How does a small protein hold on to a surface that mixes greasy side chains, charged groups and the exposed backbone of a strand? Each calls for a different partner, and every polar group that gets buried needs something in exchange for the water it loses. That is the problem posed by our site on RimI, the ribosomal protein S18 acetylase of Commensalibacter communis.

Here is the target: MPVIHNTKFTIRPLEADNSGLLIDLFVKSIHETANKDYSPEQIKAWSQINPEQWHNKFKELTTWVAITKENFIIGFISLQATHHIEMLYVHPTYQRIGVAAQLLKKLEDQEMIHHIKMLSTDASITAKPFFEKHQFTVVTHQHVYCRGQLLTNFQMKKYF

And here is the 63-residue minibinder we start from: MSRFGMIRVRDPEDPSTIWYVDPDDISVKPDGSLHLREDIVIPEPVIEALLAAFLKKYPELLQ

All the structures and binding effects that follow are computed predictions, and none has been measured.

At the outset, binder residues Ser16 to Tyr20 run alongside a target strand, making backbone hydrogen bonds with its His143 and Tyr145. The binder's N-terminal loop lies against target Trp46, Trp54 and Met87, and binder Arg8 forms a salt bridge with target Asp122. A script picks the mutations, and we compare each variant with the parent sequence, meaning the best design up to that point.

We begin with F4E, a predicted loss. In the parent sequence, Phe4 of the binder's loop rests against target Gln53, Trp54, Lys57 and Met87. The variant cannot be placed reliably on the target, but a carboxylate is plausibly a poor neighbour for tryptophan and methionine. We keep Phe4.

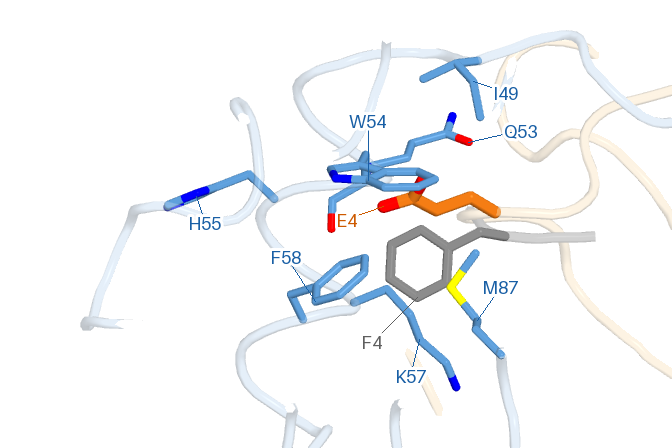
F4E laid onto the parent pose near target Trp54, Lys57 and Met87, with the old side chain gray, the new one orange and target residues blue. In every panel, a dashed line is a polar contact in that particular model; the description keeps to bonds found in a majority of the models.

T17S together with D22Q leaves predicted affinity about the same. Binder Thr17 leans on target Tyr145, whereas serine only grazes His141 and His143. Binder Gln22 finds a hydrogen bond to the backbone of target Arg147, where aspartate had no lasting partner. The pose shifts, gains and losses may cancel, and neither mutation is kept.

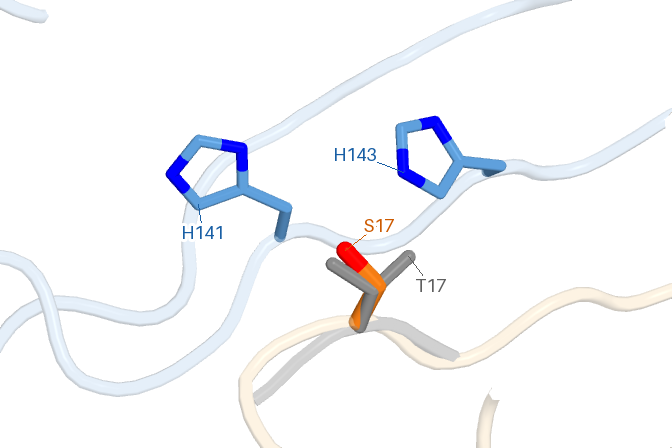
T17S near target His141 and His143, with the old binder laid onto the new pose.

Now take S2D with S16T: predicted affinity increases. Binder position 2 trades a hydrogen bond to target Glu86 for a salt bridge and a backbone hydrogen bond with target Lys57. Binder Thr16 preserves the backbone pairing with target His143 and, being a methyl group larger, also touches Thr140. As the pose shifts, binder Met1 reaches target Gln80 and His84, and binder Phe4 reaches Ile49. Either mutation could be responsible, and both enter the parent sequence.

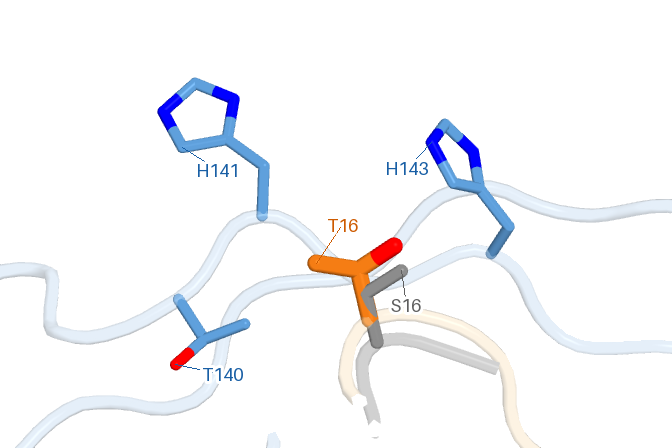
S16T beside target Thr140, His141 and His143.

The variant carrying R3I and T17N is expected to be a weaker binder. Isoleucine in the binder's loop contacts target Trp46 and Cys146, but gives up arginine's hydrogen bond to the Trp46 backbone. Binder Asn17 stays on target Tyr145 and adds a hydrogen bond to His143. Meanwhile, binder Met1 moves to target Tyr38, Trp46 and Asp122, and binder Asp2 loses its backbone hydrogen bond to target Lys57. We cannot divide the blame, and both mutations are dropped.

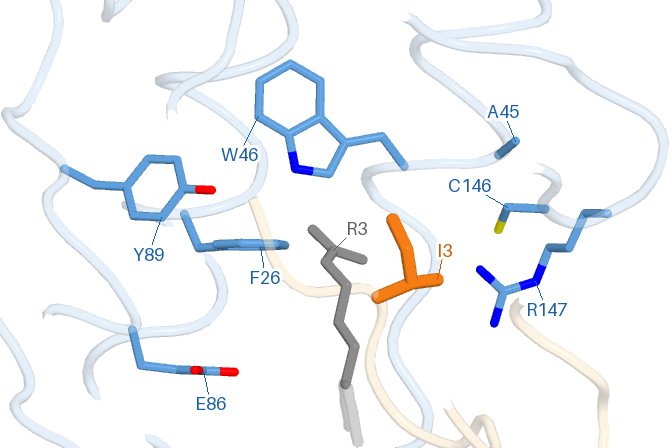
R3I among target Phe26, Trp46, Cys146 and Arg147.

M6E with T17Y brings a large predicted loss. In the parent sequence, binder Met6 lies on target Cys146 and Arg147, and binder Thr17 on Tyr145; the variant has no trustworthy pose. Replacing a nonpolar loop contact with a charge could hurt, as could a bulky ring on the pairing strand.

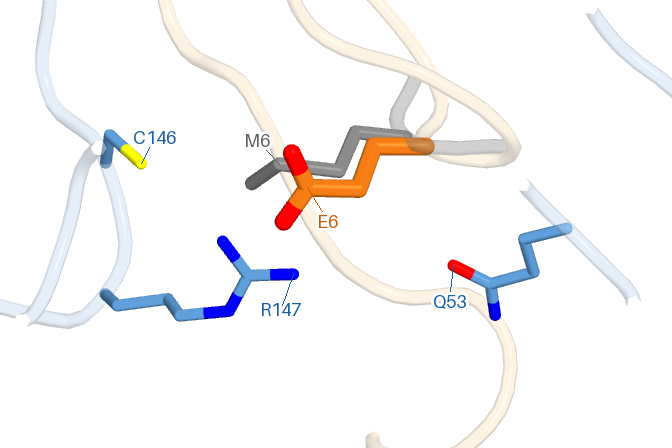
M6E near target Gln53, Cys146 and Arg147.

Pair T17S with K56R, and predicted affinity decreases sharply, again without a dependable pose. This is puzzling, since Ser17 was tolerated alongside D22Q, and Lys56 sits on the binder's helix with no stable target contact. The contacts do not explain a loss this large.

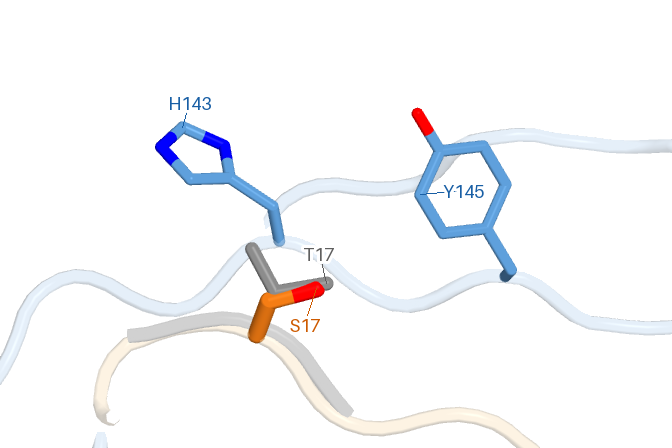
T17S laid onto the parent pose beside target His143 and Tyr145.

R8P is predicted to be severely damaging. Arg8, on the binder's first strand, supplies the salt bridge to target Asp122, and with proline there the binder finds no convincing placement. Proline removes the charge and also fits poorly in strands, so we have two possible causes.

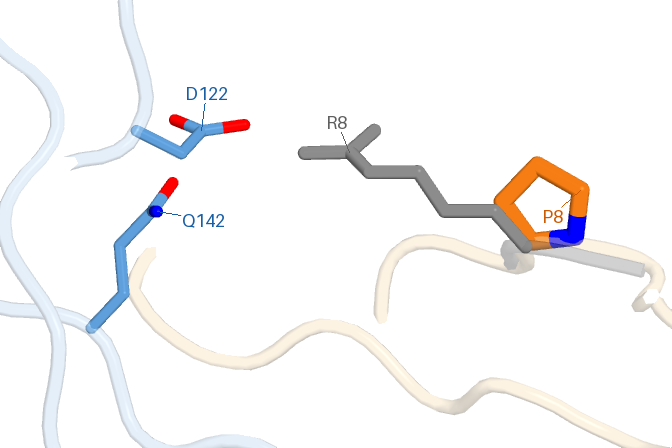
R8P laid onto the parent pose near target Asp122 and Gln142.

What about R8V? It too is a large predicted loss, with no reliable pose. Valine is comfortable in strands, so the simpler reading of both variants is that they miss arginine's long, positive side chain reaching target Asp122. Arg8 stays.

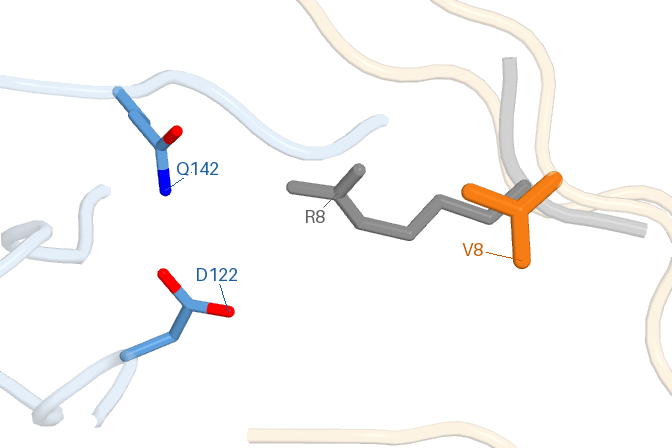
R8V near target Asp122 and Gln142.

Combining R3Y with R8V gives a variant that is inferior by the score. Binder Val8 has no lasting target contact, while Tyr3 spreads over target Trp46, Val144 and Cys146. The pose shifts, and binder Met1 again moves to target Tyr38, Trp46 and Asp122. Notice that the loss is smaller than with R8V alone, which suggests that the ring offers partial compensation. The parent sequence stands.

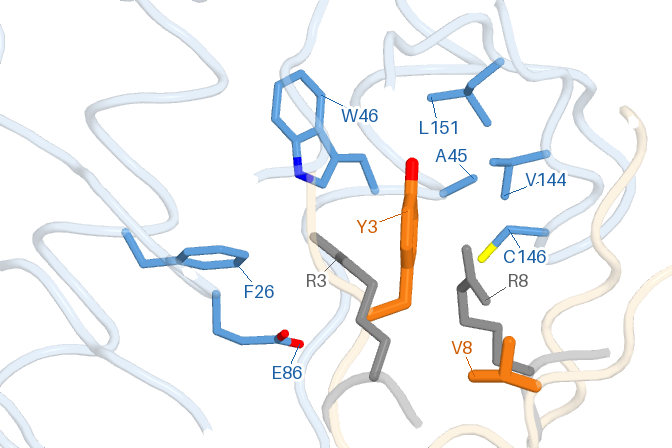
The R3Y, R8V variant, with target Phe26, Trp46, Val144 and Cys146.

With F4N and T16S, we get a design expected to be a much weaker binder, and its placement is uncertain. In the parent sequence, binder Phe4 now nestles among target Phe26, Ile49, Trp54 and Met87, a hydrophobic group unlikely to welcome a polar amide. That echoes F4E, although losing the methyl of binder Thr16 near target Thr140 may contribute.

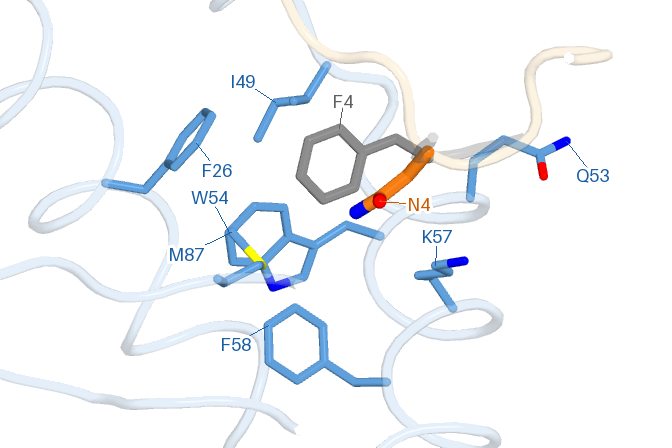
F4N laid onto the parent pose among target Phe26, Ile49, Trp54 and Met87.

M1V plus T16S is far inferior by the score. Both mutations shorten binder side chains that touch the target, Met1 at Gln80 and His84, and Thr16 at Thr140, and no credible pose emerges. The starting design managed with Ser16, which casts some suspicion on valine, but this variant does not isolate it.

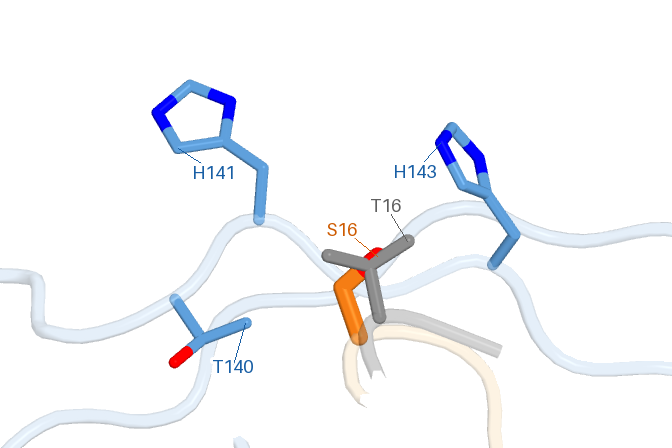
T16S laid onto the parent pose beside target Thr140, His141 and His143.

Next comes R3F, a predicted gain. Binder position 3 gives up its hydrogen bond to the backbone of target Trp46, and the new ring lies across Trp46, Val144 and Cys146. This nonpolar patch apparently suits an aromatic ring better than a charged group. Binder Met1 leaves target Gln80 and His84 for Tyr38, Trp46 and a backbone pairing with Asp122, while binder Asp2 loses its backbone hydrogen bond to target Lys57.

We saw that rearrangement in the Ile3 and Tyr3 variants, so it does not guarantee a gain, although each of those carried a second mutation. Here a single mutation earns the credit, and Phe3 joins the parent sequence.

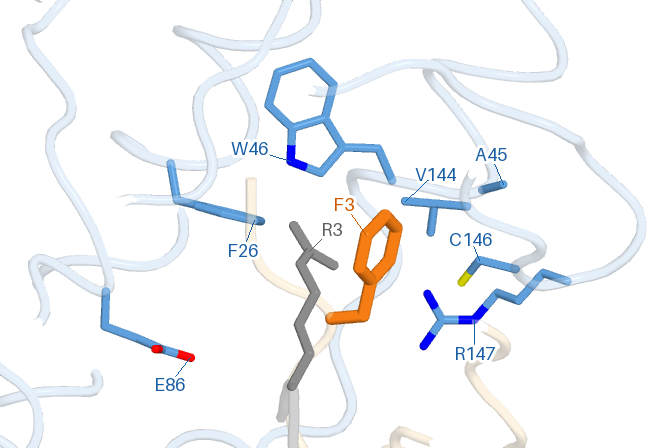
R3F among target Phe26, Trp46, Val144 and Cys146.

K57R, on the binder's helix, is predicted to be tolerated, with no real change. Neither lysine nor arginine engages the target steadily from here, and the charge is conserved. We keep the lysine.

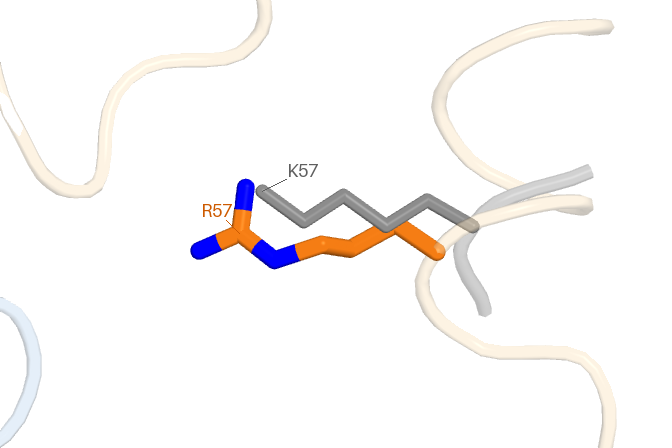
K57R on the binder, with no target residue close enough to be drawn.

One residue earlier, K56E leaves predicted affinity essentially level. Even a charge reversal passes unnoticed, presumably because neither side chain has a regular partner on the target. It is not carried forward.

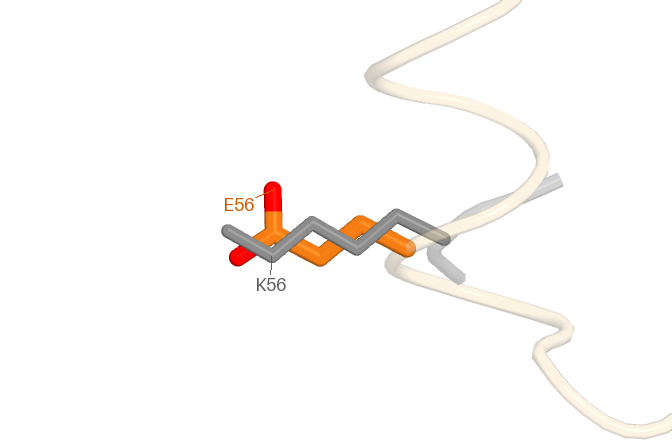
K56E on the binder, with no target residue near enough to appear.

The variant with F4P and L51F is expected to be a stronger binder. Binder Pro4 holds on to target Phe26, Trp54 and Met87, while giving up phenylalanine's contacts with target Ile49 and Lys57. Elsewhere, binder Met6 gains a contact with target Cys146, and binder Asp24 a hydrogen bond to target Gln53.

Unlike glutamate and asparagine, proline is nonpolar, and it may also stiffen the loop in a useful shape. Position 51, on the binder's helix, makes no persistent target contact before or after, but it could act through the fold, so we cannot credit proline alone. Both mutations enter the parent sequence.

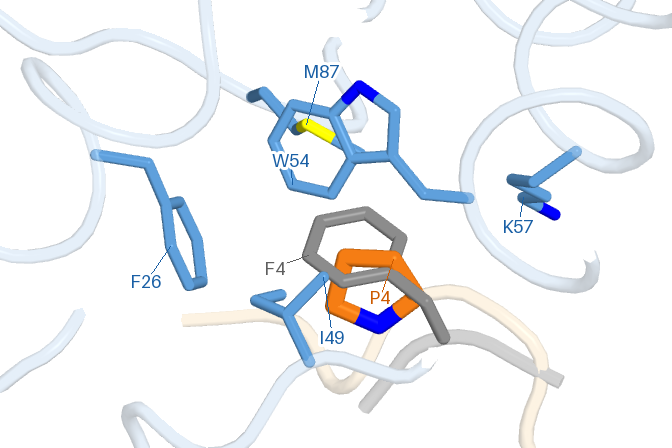
F4P among target Phe26, Ile49, Trp54, Lys57 and Met87.

F3R with T17R is predicted to be strongly damaging. Binder Arg3 still touches target Trp46 and hydrogen-bonds to the backbones of Trp46 and Gln48, but it abandons Val144 and Cys146 and brings its positive charge close to target Arg147. Binder Met1 slides from target Tyr38, Trp46 and Ser124 to Met87, Leu88 and Tyr89. Lost packing and charge repulsion would fit what R3F taught us, though binder Arg17, which remains on target Tyr145, may share the blame. Neither mutation is kept.

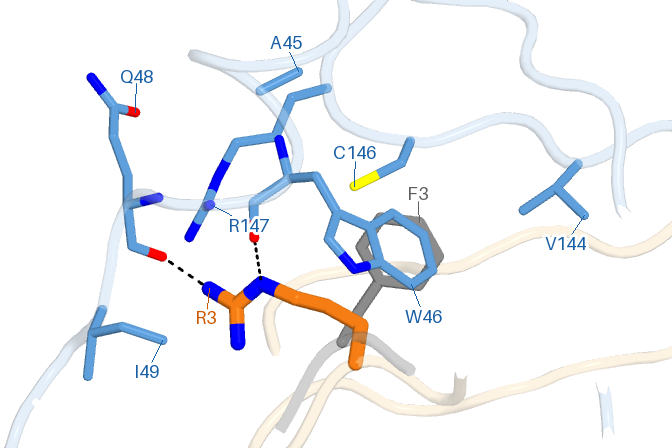
F3R near target Trp46, Gln48, Val144, Cys146 and Arg147.

The best design overall therefore carries S2D, R3F, F4P, S16T and L51F. It is far superior to the start by the score, and its interface is modelled with confidence.

Here is its sequence: MDFPGMIRVRDPEDPTTIWYVDPDDISVKPDGSLHLREDIVIPEPVIEALFAAFLKKYPELLQ

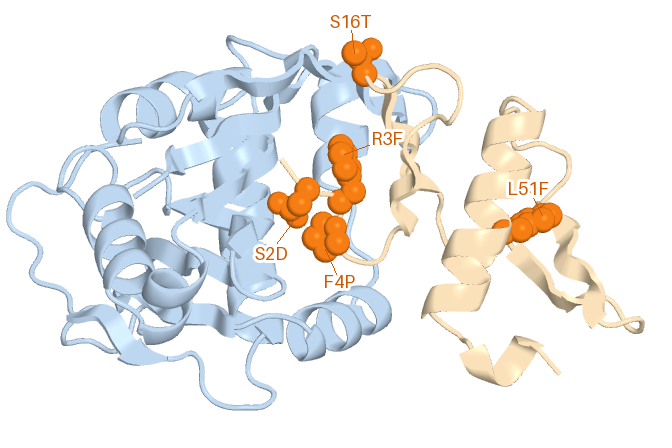
The whole final complex, with the target pale blue, the binder pale orange and the side chains that differ from the start as orange spheres.

So what does this target want from a binder? The predictions favor a largely nonpolar N-terminal loop: phenylalanine at position 3 against target Trp46, Val144 and Cys146, and a nonpolar ring at position 4 against target Phe26, Trp54 and Met87, with proline doing best in the company of Phe51. Around them, binder Met1 rests on target Tyr38 and Trp46, Asp2 ends up against Glu86 and Met87, and Met6 covers Cys146 and Arg147, though none of these three is tested alone.

The predictions also favor arginine at binder position 8, opposite target Asp122. And they favor a design in which binder Thr16 to Tyr20 pair with the backbone of target His143 and Tyr145, with threonines at 16 and 17 and large hydrophobic side chains at 18 to 20.

They argue against removing that salt bridge, putting an acid or a polar amide at position 4, or returning a positive charge to position 3, near target Arg147.